Biochemist: The target is a bacterial protein containing a barstar (barnase inhibitor) domain, and the binder is a nanobody.

Target: MILVPAERLDGVRTHLADAGYAVVEATTPVHADLRGAQAELAAALGLPSPAERNLDAMVDTLRDLPQIWDGRMVALLWKDAERLACADGRGWWILGEILDDADDLTVVAFGEARIGRPPAAGDAASEDGAGRDAGGDR

Starting nanobody: QWQLVESGGGLVQAGGSLRLSCTASGFIFSRNVMGWYRQTAGNEREWVAFISQKGSTPYADSVKGRFTISRDNAKNTVYLQMNSLKPEDTAVYYCAAITLGEDIEDHWGQGTPVTVSS

The two are predicted to dock like this:
Amino acid sequence: MILVPAERLDGVRTHLADAGYAVVEATTPVHADLRGAQAELAAALGLPSPAERNLDAMVDTLRDLPQIWDGRMVALLWKDAERLACADGRGWWILGEILDDADDLTVVAFGEARIGRPPAAGDAASEDGAGRDAGGDR
Amino acid sequence: QWQLVESGGGLVQAGGSLRLSCTASGFIFSRNVMGWYRQTAGNEREWVAFISQKGSTPYADSVKGRFTISRDNAKNTVYLQMNSLKPEDTAVYYCAAITLGEDIEDHWGQGTPVTVSS
């Protein structure tokens, strides 16, 4: 997962809304840790308890996103995501993998511009310049 | 109940290759993040490579392009293919399973030693 400059947030929000996405927003708390970021993401996505406190539950409840959002494609704008990436690189990578693995979910993570990704988990996607492979599946 | 068994370590000349294997039992393998760490004498254990349940594979900078992690869910096995080995790759290599829940937890094997001679 890569960080997009925060200045692009309004343009990205408008583009996704115009494309028919249900757009939701979450912000990493100032005292960033995995639990706090997880809780904000779960709340924004409307995931039922205990998704806010249990990563396996978050994985399982993400499969229900279409039911929660009435069949709409969901776009999550994750603001201040760099707070987690800097504070807990492994936690940030694990959350990123969980979110990237969710069908019918598009995630755009925002933060202060940094060249490259935090090194804590290395290159999660081997970047090679292509952005994400889109998954393609629903 | 959790068991991770590493194999494939040994002595190899610089520039050579080794393939490490780790077989897991006592948990749902396909749901866990699997990985490899290594430790040299007198140093902290360091991360080498992870593989997610969907097959995303981050690597430490020191091994990128030389090491490849893979998994076979049918065999509950994760592999580390190590090519172009260097003397600084000499370490005990540990398989890790990372479980998800209320906390992220690491589970370790006993390790397999790798020695790269110049």

What does the site look like?

Structural biologist: It is mostly helical. Numbering each chain sequentially, the nanobody's CDR1 and CDR2 surround target Trp93 and reach the acidic Asp60, Glu97 and Asp101. CDR3 covers target Leu34, Leu55 and Ile94 and pairs with Arg35 and Arg90. All structures and binding effects here are computed, not measured.

Biochemist: Binder Gln53, in CDR2, makes no steady target contact. Does Q53P lose or gain affinity?

Structural biologist: Neither, by prediction, so the starting design stays. The pose shifts, but proline finds no lasting contact either, which may explain the indifference.

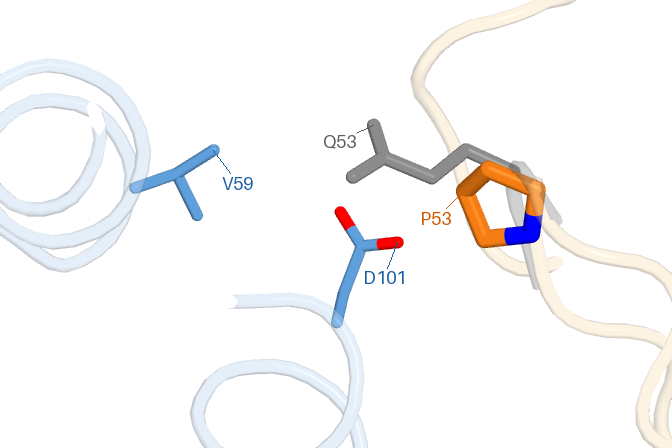
Q53P near target Val59 and Asp101, with the old side chain gray, the new one orange and target residues blue. Here and below, any dashes link polar atoms that lie close in one sampled model; the description keeps to bonds found in a majority of the models.

Biochemist: Binder Pro58, in CDR2, rests against target Trp93. Should I expect P58L to leave binding intact or change it?

Structural biologist: Expect a change for the better, and P58L is carried forward. Leucine also lies against Trp93, perhaps fitting the ring more closely. The gain comes despite a shifted pose that brings binder Asp61 near the similarly charged target Asp123.

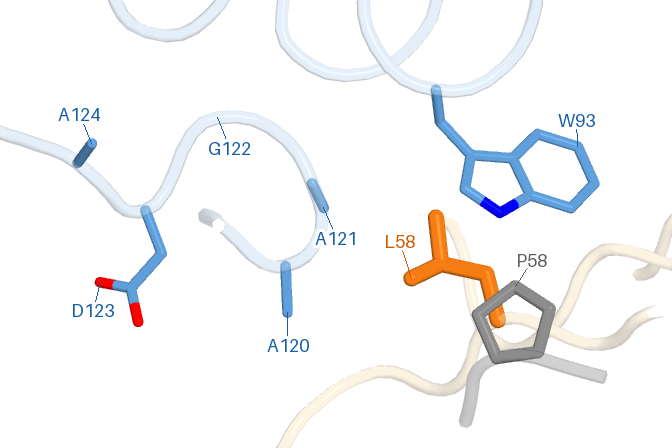
P58L with target Trp93 and the stretch from Ala120 to Ala124.

Biochemist: Binder Thr57 grazes target Trp93, while Glu102 in CDR3 has a backbone hydrogen bond to target Arg35 and a salt bridge with Arg53. Is T57F plus E102D neutral?

Structural biologist: No, it is predicted to be very detrimental, and no reliable pose emerges. Phenylalanine might crowd the interface, or the shorter aspartate might miss Arg53, but the effects cannot be separated.

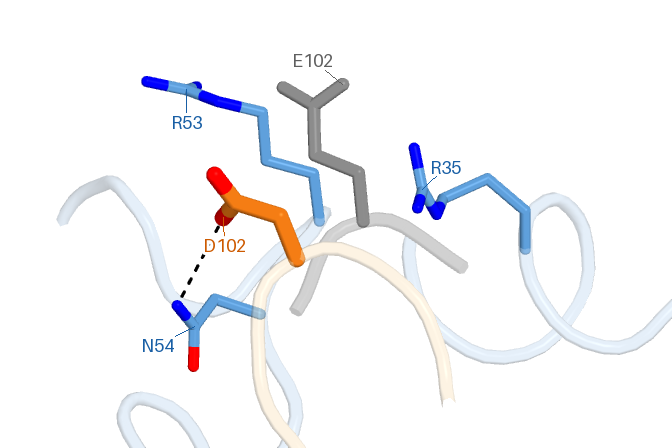
E102D with target Arg35, Arg53 and Asn54.

Biochemist: In CDR2, Lys54 touches target Asp101 and pairs with its charge, and Ser56 hydrogen-bonds to target Glu97. K54H with S56Y: gain, loss or wash?

Structural biologist: A large predicted loss, with no convincing placement of the nanobody. Mostly uncharged histidine could forfeit the salt bridge, and tyrosine may not fit where serine does.

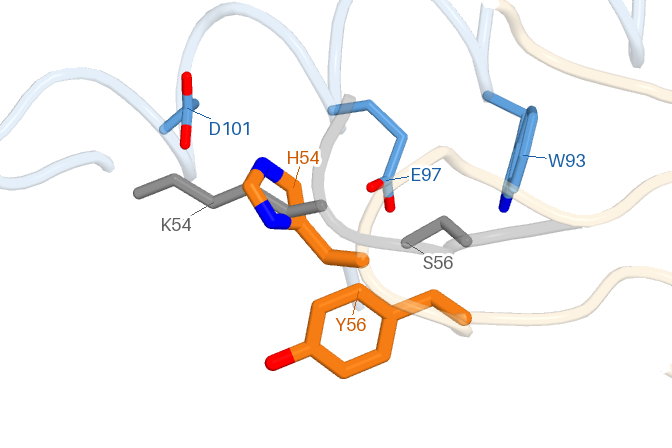
K54H and S56Y with target Trp93, Glu97 and Asp101.

Biochemist: Take binder Lys54 alone, still paired with target Asp101. Is K54R expected to keep, gain or lose binding?

Structural biologist: It is expected to gain, so the best design so far now carries P58L and K54R. Arginine contacts target Glu97, Asp100 and Asp101, forming salt bridges with the first two. Its broad charged group probably suits this acidic cluster. As the pose shifts, binder Glu102 meets target Asn54 and binder Asp61 leaves target Asp123, though framework Tyr37 and Trp47 lose their contacts with target Arg90 and Ala121.

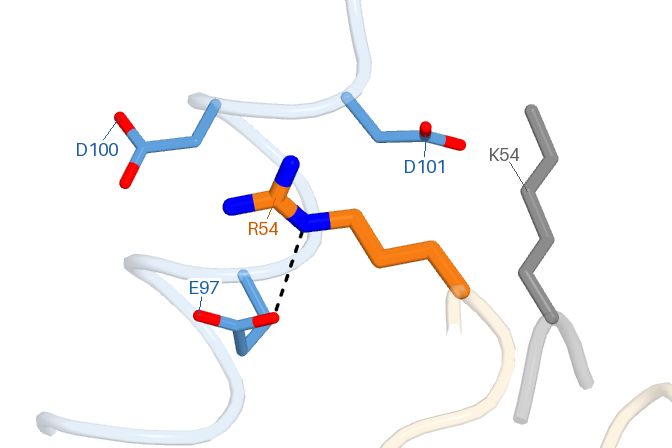
K54R with target Glu97, Asp100 and Asp101.

Biochemist: Asp106 in CDR3 forms a salt bridge with target Arg90. Weaker or stronger with D106W?

Structural biologist: Far weaker in the prediction, without a dependable pose. Tryptophan removes the charge and adds considerable bulk, and either could be responsible.

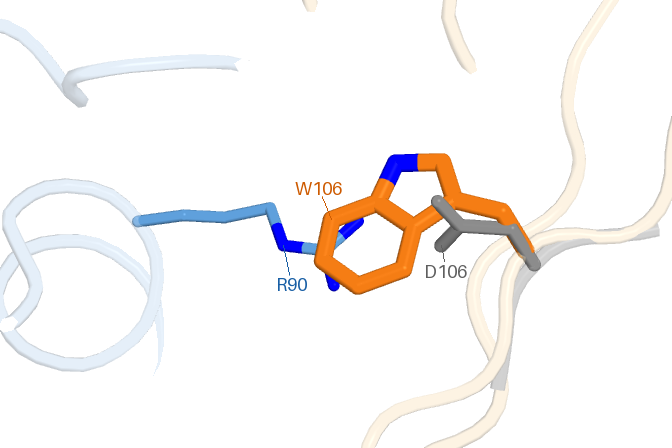
D106W overlaid on the earlier pose, beside target Arg90.

Biochemist: Binder Ser56 hydrogen-bonds to target Glu97. Does S56R lose or gain affinity against the best design so far?

Structural biologist: It loses predicted affinity. In a shifted pose, Arg56 forms salt bridges with target Glu97 and Asp100, while binder Arg54 gives up both and pairs with target Asp101. The arginines seem to compete for the same partners.

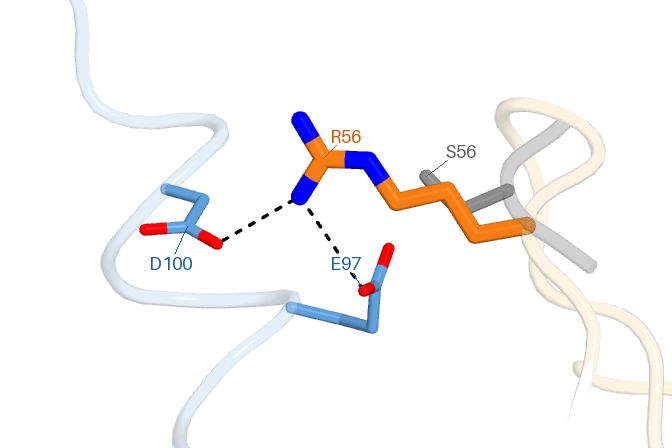
S56R with target Glu97 and Asp100.

Biochemist: Besides that serine's bond to target Glu97, there is a backbone-to-backbone hydrogen bond between Gly101 in CDR3 and target Leu55. Should S56E with G101A leave binding intact or change it?

Structural biologist: The predicted change is much for the worse, leaving the pose uncertain. Glutamate could be repelled by the target's acids, and alanine could hinder the close backbone approach. Neither can be singled out.

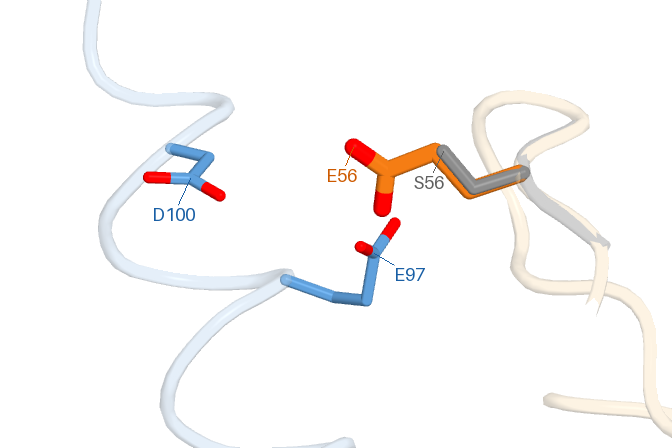
S56E overlaid on the earlier pose, with target Glu97 and Asp100.

Biochemist: Binder Glu102 now touches target Asn54 and keeps its backbone bond to Arg35. Is E102Y neutral?

Structural biologist: Yes, about neutral as modelled, and it is not kept. Tyrosine lies against target Arg53 and Asn54 without the Arg35 bond, and the pose shifts to restore binder Tyr37's hydrogen bond to target Arg90. These changes may cancel out.

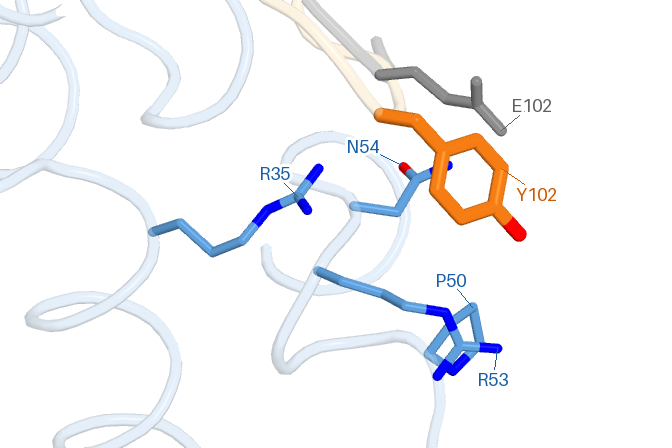
E102Y with target Arg35, Pro50, Arg53 and Asn54.

Biochemist: Back to binder Ser56 and its bond to target Glu97. S56Y alone: gain, loss or wash?

Structural biologist: A large computed loss, with no trustworthy pose. Every larger residue tried here has fared badly, suggesting a need for a small hydrogen-bonding side chain. This mutation could also account for the earlier loss alongside K54H, so histidine's own effect is unknown.

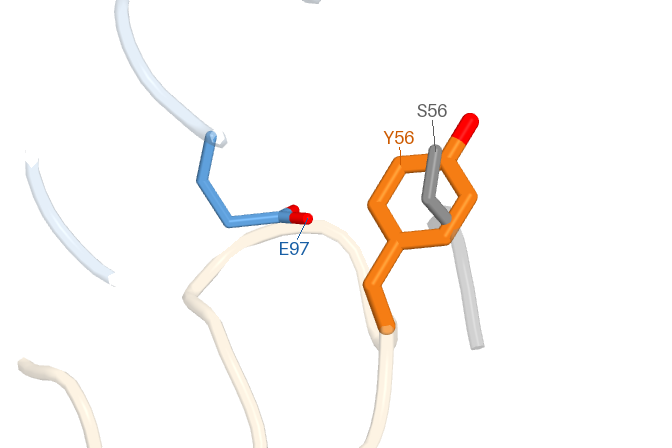
S56Y beside target Glu97.

Biochemist: Ser52 in CDR2 sits against target Trp93 and Glu97, hydrogen-bonding to the latter. Is S52K likely to keep, gain or lose binding?

Structural biologist: It is predicted to lose heavily, and no clear pose remains. Despite the nearby acid, lysine is probably too long for the space serine occupies.

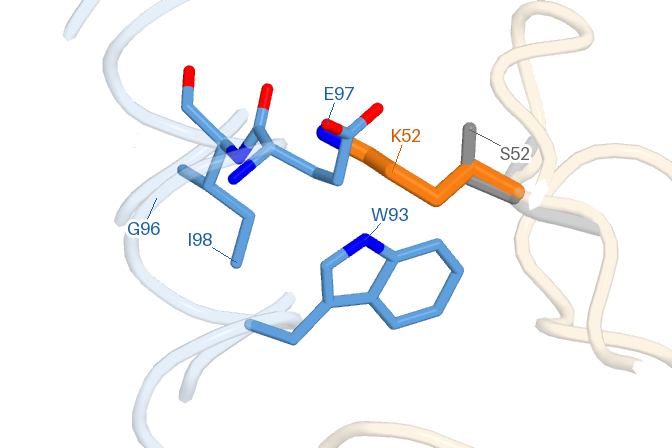
S52K overlaid on the earlier pose, with target Trp93, Gly96, Glu97 and Ile98.

Biochemist: Val33 in CDR1 contacts target Trp93, and binder Gly101 bonds to the backbone of target Leu55. Weaker or stronger with V33A and G101E?

Structural biologist: Much weaker, by prediction, with the placement unresolved. Alanine would cover less of the tryptophan, and glutamate might disrupt the backbone pairing, but this variant cannot distinguish them.

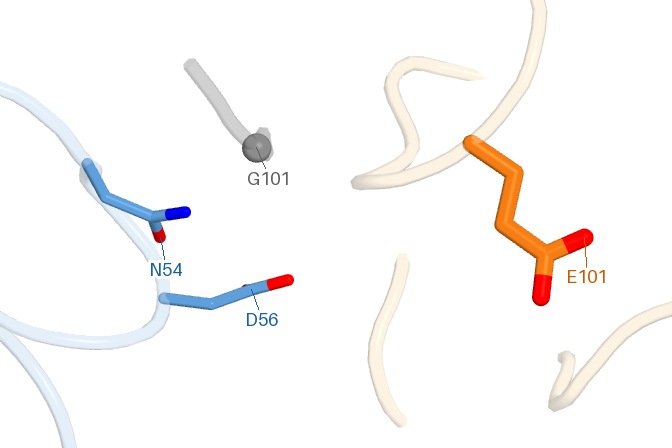
G101E overlaid on the earlier pose, with target Asn54 and Asp56.

Biochemist: Binder Arg54 engages target Glu97, Asp100 and Asp101, while Asp103 in CDR3 pairs with target Arg35. Does R54Y with D103E lose or gain affinity?

Structural biologist: It gains a great deal of predicted affinity, and both mutations join P58L in the best design so far. Tyr54 lies against target Glu97, Ile98 and Asp101, and binder Glu103 keeps the Arg35 salt bridge. The pose shifts, giving binder Glu102 a salt bridge with target Arg53 and separating binder Ile104 from target Ile94. The ring's hydrophobic contact may outweigh arginine's salt bridges, or glutamate's reach may seat CDR3 better. The credit belongs to the pair.

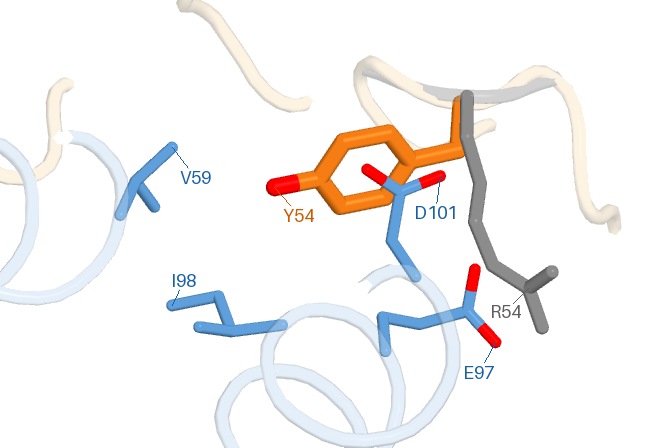
R54Y with target Val59, Glu97, Ile98 and Asp101, the earlier binder overlaid on the variant's pose.

Biochemist: Arg31 in CDR1 forms salt bridges with target Asp56 and Asp60. Leu100 in CDR3 touches target Leu55 and Ile94 and bonds backbone to backbone with Asp56. Should R31V with L100F leave binding intact or change it?

Structural biologist: Expect a change, much for the worse, with no credible pose. Valine cannot make those salt bridges, and phenylalanine may overfill leucine's space. Either or both could matter.

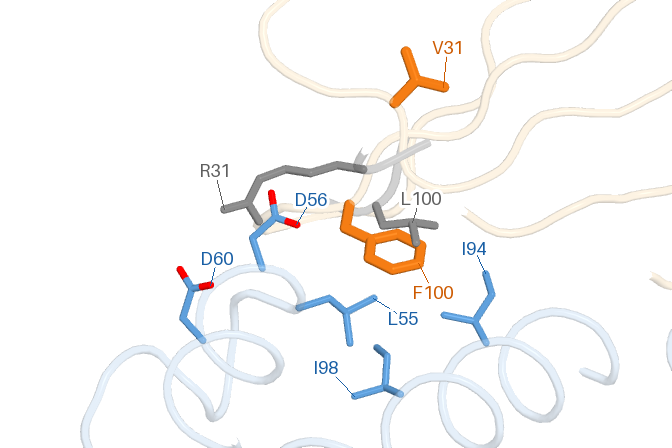
R31V and L100F with target Leu55, Asp56, Asp60, Ile94 and Ile98.

Biochemist: Binder Gly101 still has its backbone bond to target Leu55. Is G101E alone neutral?

Structural biologist: No, it is predicted to be strongly detrimental even without V33A, and the pose is again unreliable. All variants replacing this glycine fare badly, so a side chain probably obstructs the approach or distorts the loop.

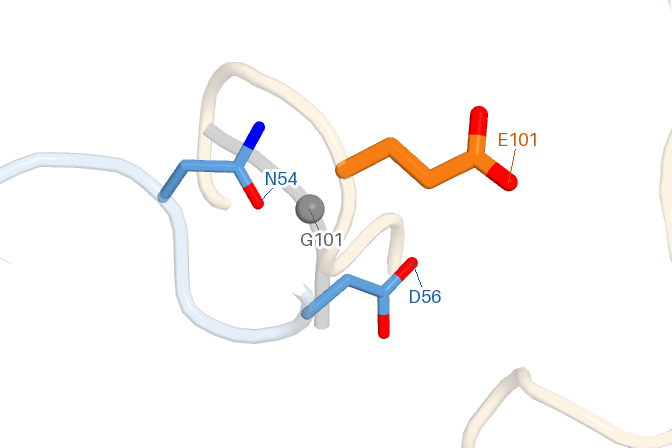
G101E with target Asn54 and Asp56.

Biochemist: Which design is best overall?

Structural biologist: The one carrying K54Y, P58L and D103E relative to the start. It is predicted to bind far better, with a confidently modelled interface.

Final nanobody: QWQLVESGGGLVQAGGSLRLSCTASGFIFSRNVMGWYRQTAGNEREWVAFISQYGSTLYADSVKGRFTISRDNAKNTVYLQMNSLKPEDTAVYYCAAITLGEEIEDHWGQGTPVTVSS

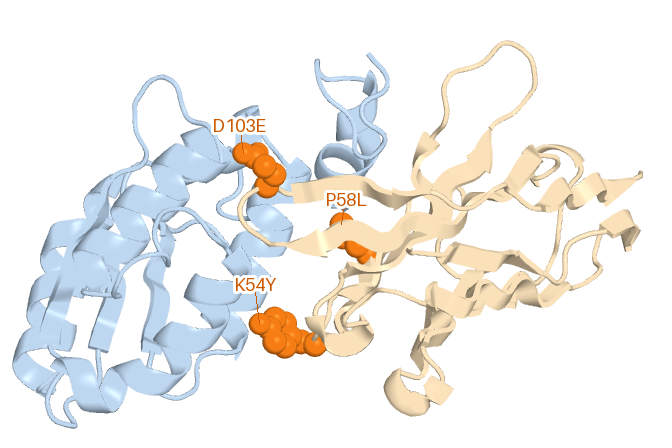
The final complex, with the target pale blue, the binder pale orange and side chains that differ from the start as orange spheres.

Biochemist: What does this target want from a binder?

Structural biologist: The predictions favor hydrophobic cover for target Trp93 from binder Val33, Phe50 and Leu58, with small serines at 52 and 56 hydrogen-bonding to target Glu97. At binder position 54, arginine beats lysine, and tyrosine does better still when accompanied by Glu103.

In CDR3, they favor Gly101 against the backbone of target Leu55, with aliphatic binder Leu100 and Ile104 on the neighboring hydrophobic patch. Acidic binder residues 102, 103 and 106 meet target Arg53, Arg35 and Arg90, respectively, although 102 tolerates tyrosine. Binder Arg31 complements target Asp56 and Asp60, though its contribution is never isolated.

They disfavor large side chains at binder positions 52 and 56, replacing Gly101, and trading Asp106 for a bulky aromatic. Even a complementary charge can lower predicted binding, apparently when it lacks room or takes a neighbor's partners.